Side-chain changes in a minibinder against a Chloroflexota oxidoreductase

The target was a Gfo/Idh/MocA family oxidoreductase from Chloroflexota.

Target sequence: MSRKSARSQFGVRARIGVIGTGWWATQHHIPSLLNYPAADLVGICDLKPEKLQRAADYYDIPGRFTDHRELLAADLDGVVVAVQHAYHYQVARDALDAGVSVLVEKPMTLRAHEAWDLVDRAAAGDLHLMVGYTFHFTRHAKAAHEIVRSGRLGEIQFVSGLFATMVESYLRGRPQDYVDHFQFPVTGPEPSTYSDPAIAGGGQGVLQVTHPMGMVLWVTGLHAVEVTGFVENFDLAVDLADAFSYRLSNGGVGVMGSTGGVRPHQSPLQANTYFGSAGIIEQDLTGGILRVSYHDGTSEDFADLTGDELYPQHAPARALVDLIGKGGENRAPGTVGARVVEFLEAGYRSSAEGRTARIPARPGD

Starting binder: SYSYLLNVDIDLLNEKSQKIVRRFLRRYDEDPEFREKFYAYLDGDSSGADGEERSLMEKFVMIANIYFAMTFFLP

Folding the sequences together gives this model.
């Protein structure tokens, strides 16, 4: 039993930091940890003293840092990394090098080699690495994972995914179109966070496709080996719409489509459908519906998700604490995050180059 | 399923949006005919609702979808 497991066995709380006090961390991760008895929120960190002070004052947090390396030196067990996309790799790497387990927000990194470097560092240090894939923590996602991984669907032959959401104003750099309906602590992102490709790394693909694609790769245990993509910005600086087709590591195939152009008065849609040799899973992530039908005519029924079950926003940070304190399953492992980054990198490259992009095999593939 | 629309945390909304959502929820909770019209509206059939009802439904759905996107879909 590792030292961290022994710490939990004797009732010692996990010492957790939060790096990045932007809108998402302030709205969700910080309160998730403050309200979790197994966690000791040691400190929060932001390069911008104004953001740091506002969040720390609101939540009455005395541990305040403007340099993440100082927070990492505060004897932490784990850290939540919720900085802007372009900074995920550097901050997560520094945490792992400091011997600190990591929950990094999605996308895990902007480049595939960065994602795999984090995976390798975590493995070498015997540290936990999670990605902020909140949908993975629903009871429907667990059920789908168990059904497919146990072989009850047979061999996966085809996967269909669609993610249509109302994020165009973020991608245009106009978060005020959404934020003006709220009050503190809901501050929304800076205008450039999702609209500037140097900060965001991409648009709809990086921001939204990562969710359903992460789900597919986690549920199936497969990875993409080649991608053909069409990525379209229209009048934005980043992509608004994506259409990807891909080949899976078992020889199966899939499609993944996405648009950020749904208007706020319209219903969003995020759904995956898995077609195996022995059955079909229909997964409605937005509506909280899971349907399983087998080729032999039998089925499994699951009660619809309601309320906080739809998107258990507190679950990822608390799952990091639980992994540190008592072990168990990592439901959003860094390896899945890395496979999603590979997919997106190849999809964008395919569109830019006008041909199918291959994803190189890794040792052990 | 449209149940996610009803999971709005009113305390996070500004005063103007709180008034809209509270007015919608009162009608939804107290008036079964309004609930039927609302589900028809969500399915693309607003013919049973008058102009005030359609405006309230539209504003509520907009606020609830933005809340859901800011709370449940995005990091």
């Amino acid at each position: 039993m590792s030292r961290k497991s022994a710490r939990s066995q004797f009732g010692v709380r996990a010492r957790i930091g939060v790096i990045g006090t932007g809108w998402w961390a302030t709205q969700h991760h910080i309160p998730s940890l403050l309200n979790y008895p197994a966690a000791d929120l040691v400190g929060i960190c932001d390069l911008k003293p104004e953001k740091l002070q506002r969040a720390a004052d609101y939540y009455d947090i005395p541990g305040r840092f403007t340099d993440h390396r100082e927070l990492l030196a505060a004897d932490l067990d784990g850290v939540v990394v919720a900085v802007q996309h372009a900074y995920h790799y550097q901050v997560a790497r520094d945490a792992l090098d400091a011997g600190v387990s990591v929950l990094v927000e999605k996308p895990m990194t902007l480049r595939a080699h960065e994602a795999w470097d984090l995976v390798d560092r975590a493995a070498a240090g015997d540290l936990h690495l999670m990605v902020g894939y909140t949908f993975h923590f629903t009871r429907h996602a667990k059920a789908a994972h168990e059904i497919v991984r146990s072989g009850r669907l047979g061999e996966i032959q085809f996967v269909s995914g669609l993610f249509a959401t109302m994020v165009e104003s973020y991608l245009r750099g106009r978060p005020q179109d959404y934020v003006d309906h709220f009050q503190f602590p809901v501050t929304g992102p800076e205008p450039s966070t999702y609209s500037d490709p140097a900060i965001a790394g991409g648009g709809q693909g990086v921001l939204q496709v990562t969710h359903p694609m992460g789900m597919v790769l986690w549920v199936t245990g497969l990875h993409a080996v080649e991608v053909t993509g069409f990525v379209e910005n229209f009048d934005l600086a980043v992509d608004l719409a994506d259409a990807f087709s891909y080949r899976l590591s078992n020889g199966g195939v899939g499609v993944m489509g996405s648009t950020g152009g749904v208007r706020p008065h319209q219903s969003p849609l995020q759904a995956n459908t898995y077609f195996g040799s022995a059955g079909i899973i229909e997964q409605d992530l937005t509506g909280g519906i899971l349907r399983v039908s087998y080729h032999d005519g039998t089925s499994e029924d699951f009660a619809d998700l309601t309320g906080d079950e739809l998107y258990p926003q507190h679950a990822p940070a608390r799952a990091l604490v639980d992994l540190i304190g008592k072990g168990g399953e990592n439901r959003a492992p860094g390896t899945v995050g890395a496979r999603v980054v590979e997919f997106l990198e190849a999809g964008y490259r395919s569109s830019a180059e006008g041909r199918t992009a291959r994803i190189p095999a890794r040792p052990g593939d | 399923s449209y149940s996610y629309l009803l999971n709005v945390d009113i305390d996070l909304l500004n005063e103007k949006s709180q008034k809209i959502v509270r007015r919608f929820l009162r009608r939804y909770d107290e008036d079964p005919e309004f609930r039927e019209k609302f589900y028809a509206y969500l399915d693309g059939d607003s013919s049973g609702a008058d102009g005030e009802e359609r405006s309230l439904m539209e504003k509520f759905v907009m606020i609830a979808n933005i809340y859901f996107a800011m709370t449940f879909f995005l990091p």

All structures and effects on binding below were computed predictions, not measurements.

1. The first mutant combined L12V and F73H. Binder L12 lay against target P185 and V186 and shared a backbone hydrogen bond with Q183, while binder F73 touched target F135 and P268. With both changes applied, predicted binding stayed about the same. V12 kept the backbone bond, and H73 hydrogen-bonded to target Q270, suggesting that this site could accept a polar ring.

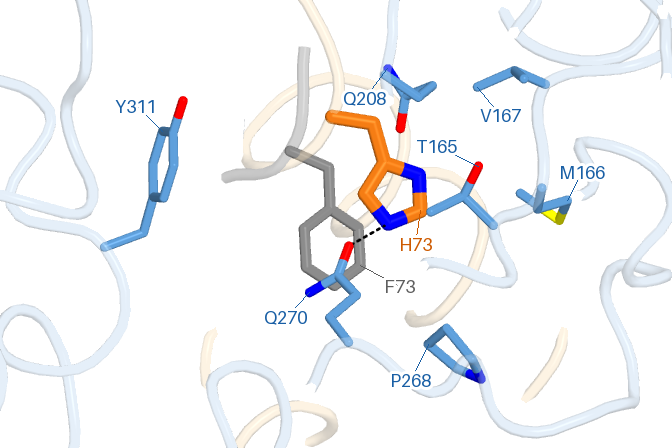
F73H is shown near target T165, V167, Q208 and Q270, with the old side chain gray, the new one orange and target residues blue. Only one of the repeated predictions is pictured each time, with dashes for its possible hydrogen bonds; only those that persist from model to model count as bonds in the text.

2. L13I and Y67E changed two binder residues that rested on target F182. Taken together, they appeared to disfavor binding in the prediction. Both new residues still reached F182, so the contacts did not explain the decline, although a charged glutamate may suit that aromatic surface poorly.

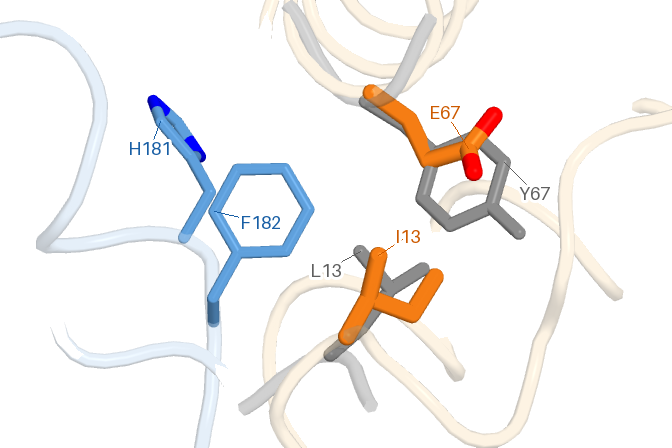
L13I and Y67E are shown with target H181 and F182.

3. F72Q replaced a ring touching target Y311, and P75N replaced the terminal proline beside target W24 and K106. Grafting these onto the running best left its modelled grip essentially unchanged. Q72 still met Y311, and N75 hydrogen-bonded to target E105 and K106. Binder L74 lost contact with target L207, perhaps offsetting those bonds.

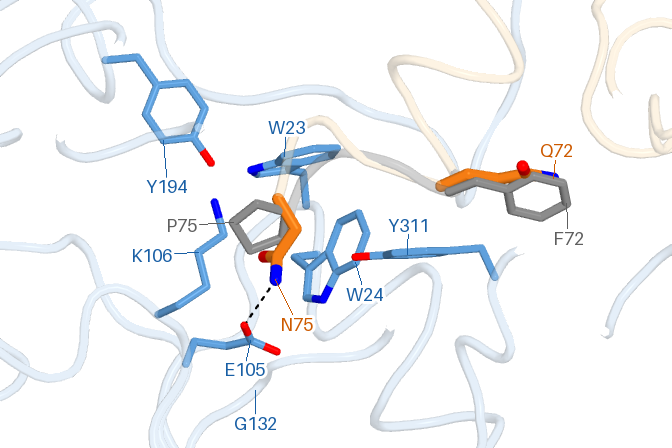
P75N and F72Q are shown near target W24, E105, K106 and Y311.

4. L13Y was paired with N65K. Binder L13 touched target F182, while binder N65 touched target M166 and hydrogen-bonded to the backbone of P264 and Q266. The result was far poorer predicted binding. No reliable pose emerged, leaving the cause uncertain. Lysine may have been unable to reproduce the short amide's bonds, or tyrosine may have crowded F182.

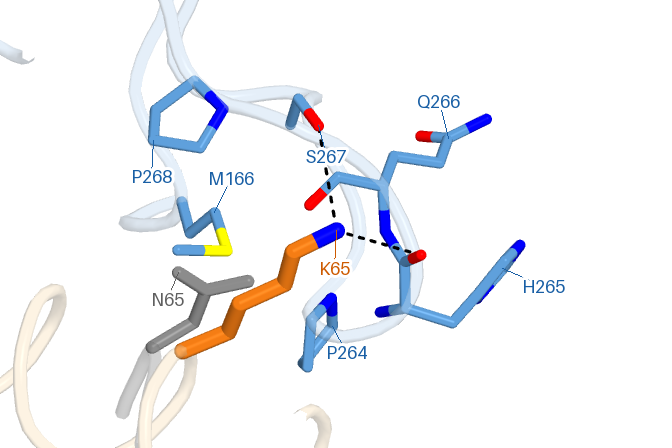
N65K is shown with target M166 and the P264–P268 loop.

5. L13I returned alongside F72L, at the binder positions facing target F182 and Y311, respectively. With these changes, contact with the target was expected to weaken. Both contacts survived, and L72 added a backbone hydrogen bond to Y311. The decline shared with mutant 2 cast suspicion on the β-branched isoleucine, although it was never tested alone.

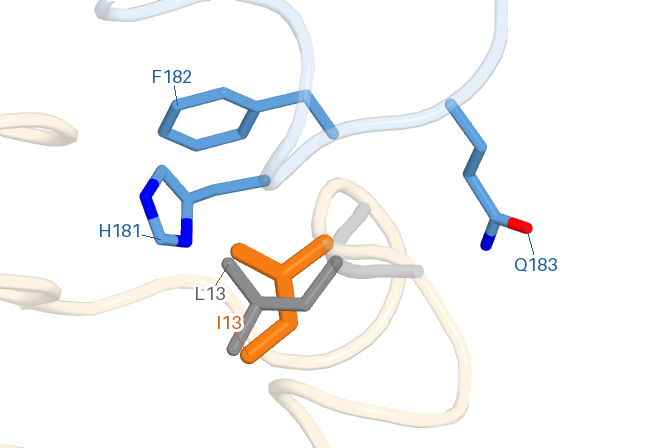
L13I is shown with target H181, F182 and Q183.

6. I66Y changed a residue nestled against target Y178, F182 and P264, and F73I removed the ring beside target F135 and P268. The pair appeared binding-neutral in the model. Y66 additionally reached target H181, while I73 touched target T165 and made backbone hydrogen bonds to Q208 and H211. Both sites seemed to accept other large, mostly nonpolar side chains.

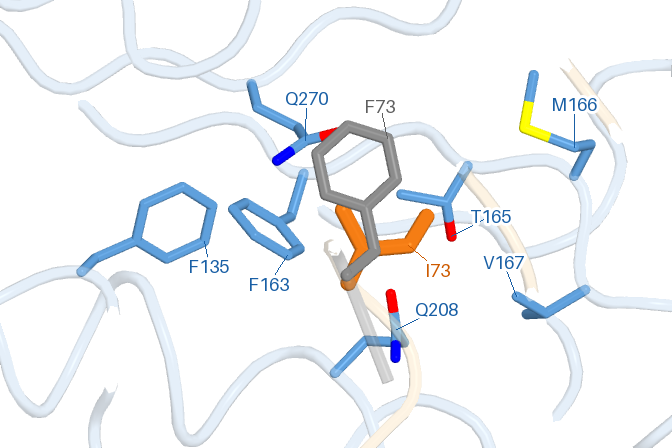
F73I is shown near target F135, T165, Q208 and Q270.

7. The next mutant carried D11E and I63V. Binder D11 bonded through its backbone to target Q183, and binder I63 only grazed target H181. Adding these to the running best left its predicted hold much as before. Both interactions persisted, as would be expected for conservative changes to side chains at the margin of the interface.

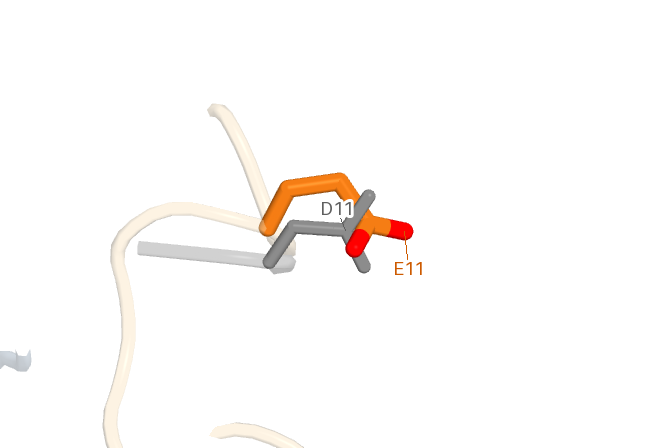
D11E is shown, with no target residue close enough to be drawn.

8. F72Q was next combined with P75H, again replacing the ring at target Y311 and the proline at target W24 and K106. The outcome was improved predicted binding, and this mutant became the running best. H75 lay against target W24, E105 and K106, hydrogen-bonded to W24, E105 and Y311, and bonded through its backbone to H211 and Y311. Mutant 3 differed only in having asparagine here, which pointed to histidine as the useful change. Its ring probably supplied both packing surface and polar partners.

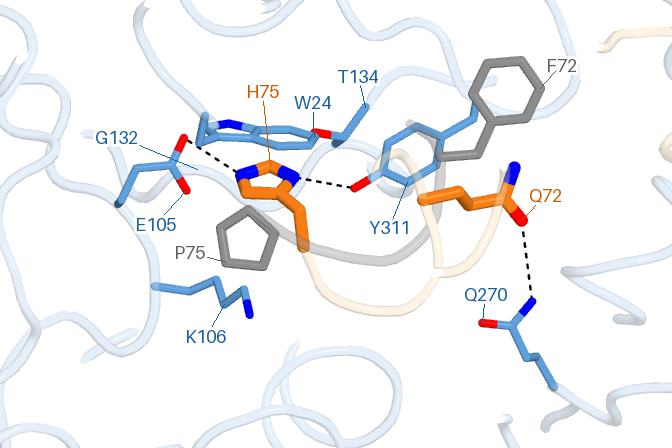
P75H and F72Q are shown near target W24, E105, K106 and Y311.

9. N65T and L74Y were made on this new background. Binder N65 bonded to the backbone of target P264 and Q266, and binder L74 sat among target W23, V167, Y170, Y194 and L207. With both applied, computed binding weakened. T65 lost those bonds and merely brushed target M166 and Q266. Y74 bonded to the M166 backbone but left W23, Y194 and L207. Either loss could have been responsible.

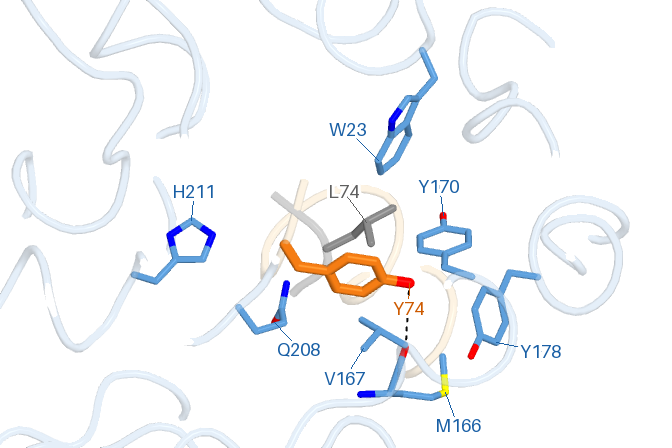
L74Y is shown near target W23, M166, V167 and Y170.

10. S1N changed a residue in faint contact with target D284, G287 and I289, while L74R replaced the leucine in the pocket lined by target W23 and Y170. Together they appeared unfavorable for predicted binding. N1 bonded to the G287 backbone, but R74 lay instead against target W24, F135, H211 and Y311, and binder H75 lost its bond to H211. Vacating the hydrophobic pocket plausibly outweighed the new contacts.

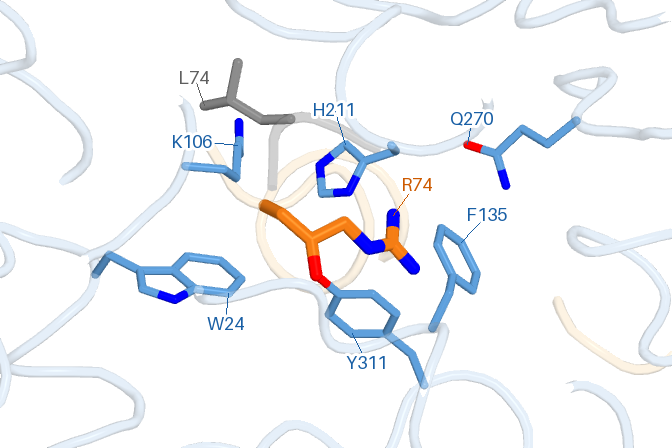
L74R is shown near target W24, F135, H211 and Y311, with the old binder laid onto the new pose.

11. M62I was paired with F68M. Binder M62 only skimmed target H181 and P264, and binder F68 had no consistent target contact. Grafting the pair onto the running best tightened its modelled grip, and both changes were carried forward. I62 settled against target P264 and H265, while M68 still made no lasting contact. The compact isoleucine may have fitted that loop better, but an indirect effect of M68 could not be excluded.

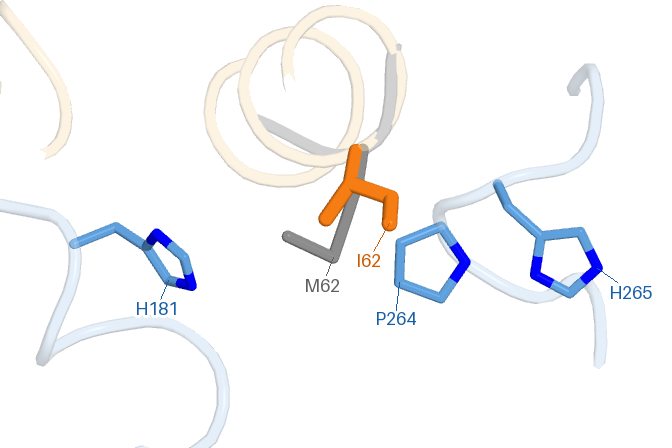
M62I is shown with target H181, P264 and H265.

12. D11A and I66L changed the binder residue whose backbone bonded to target Q183 and the one touching target Y178, H181, F182 and P264. The net result was poorer predicted binding. Both new residues kept those contacts, although binder L74 lost target L207. The contacts offered no clear explanation.

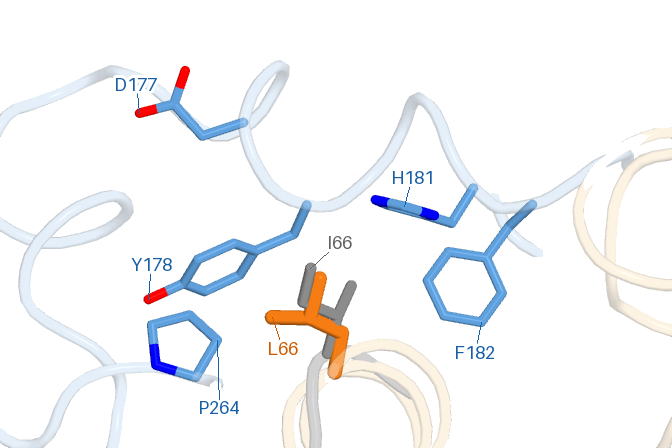
I66L is shown near target Y178, H181, F182 and P264.

13. Y4R replaced a ring resting on target P268 and T286, and F73T replaced one that now touched target T165, M166, V167, P268 and Q270. With these applied, the interaction was predicted to weaken. R4 retained only T286, while T73 shifted toward target F135, F163 and Y311 and hydrogen-bonded to Q270. Neither touched P268 any longer, so lost nonpolar cover there was a possible cause.

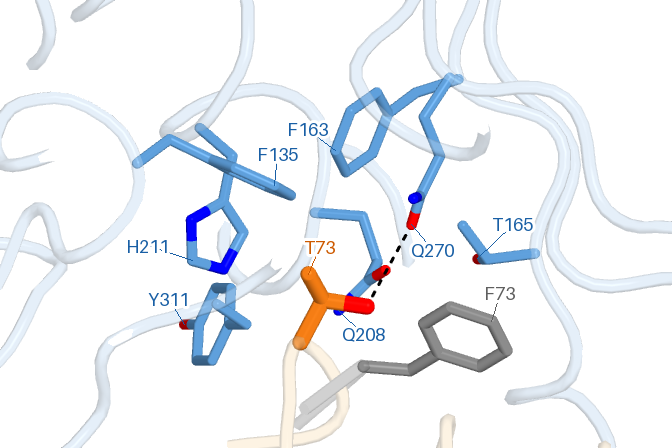
F73T is shown near target F135, F163, Q270 and Y311.

14. Y4W was combined with N65S. Binder Y4 touched target P268 and T286, and binder N65 bridged the backbone of target P264 and Q266. Together the changes appeared to disfavor binding strongly in the model. W4 kept the tyrosine's contacts, but S65 bonded only to P264, and binder S1 lost its bond to target G287. Serine was probably too short to bridge the loop, though the bulkier tryptophan may also have contributed.

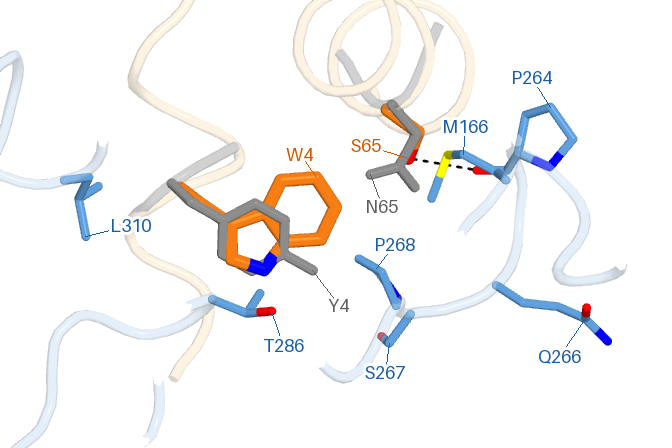
N65S and Y4W are shown near target P264, Q266, P268 and T286.

The best design overall was mutant 11, carrying M62I, F68M, F72Q and P75H. Its interface was modelled with confidence, and its predicted binding was far better than that of the starting binder.

Final binder: SYSYLLNVDIDLLNEKSQKIVRRFLRRYDEDPEFREKFYAYLDGDSSGADGEERSLMEKFVIIANIYMAMTQFLH

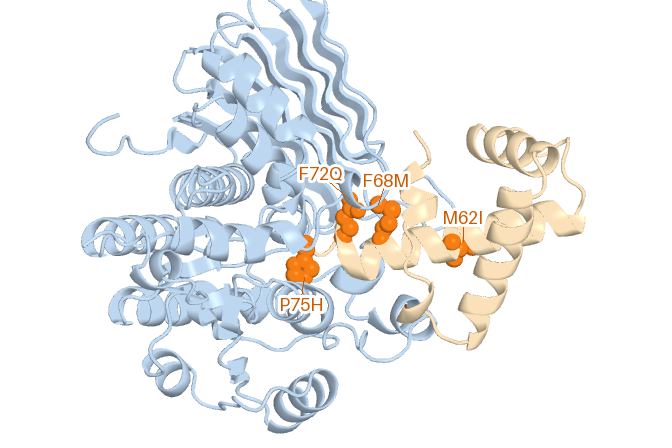
The final complex is shown with the target pale blue, the binder pale orange and the side chains that differ from the start as orange spheres.

The predictions favored a binder ending in histidine at position 75, beside target W24 and E105, preceded by leucine at 74 in the pocket of target W23, Y170, Y194 and L207. Along the target's P264–P268 loop, they favored isoleucine at 62 (tested only with M68), asparagine at 65 for backbone hydrogen bonds, and tyrosine at 4. Around target F182, they favored keeping binder L13, I66 and Y67, with the backbone of binder residues 11–14 bonded to target H181 and Q183. Position 73 tolerated phenylalanine, histidine or isoleucine, and 72 accepted glutamine. Replacing binder Y4, L13 or N65, or putting tyrosine or arginine at 74, always accompanied poorer predicted binding, although each such change came with a partner that might share the blame.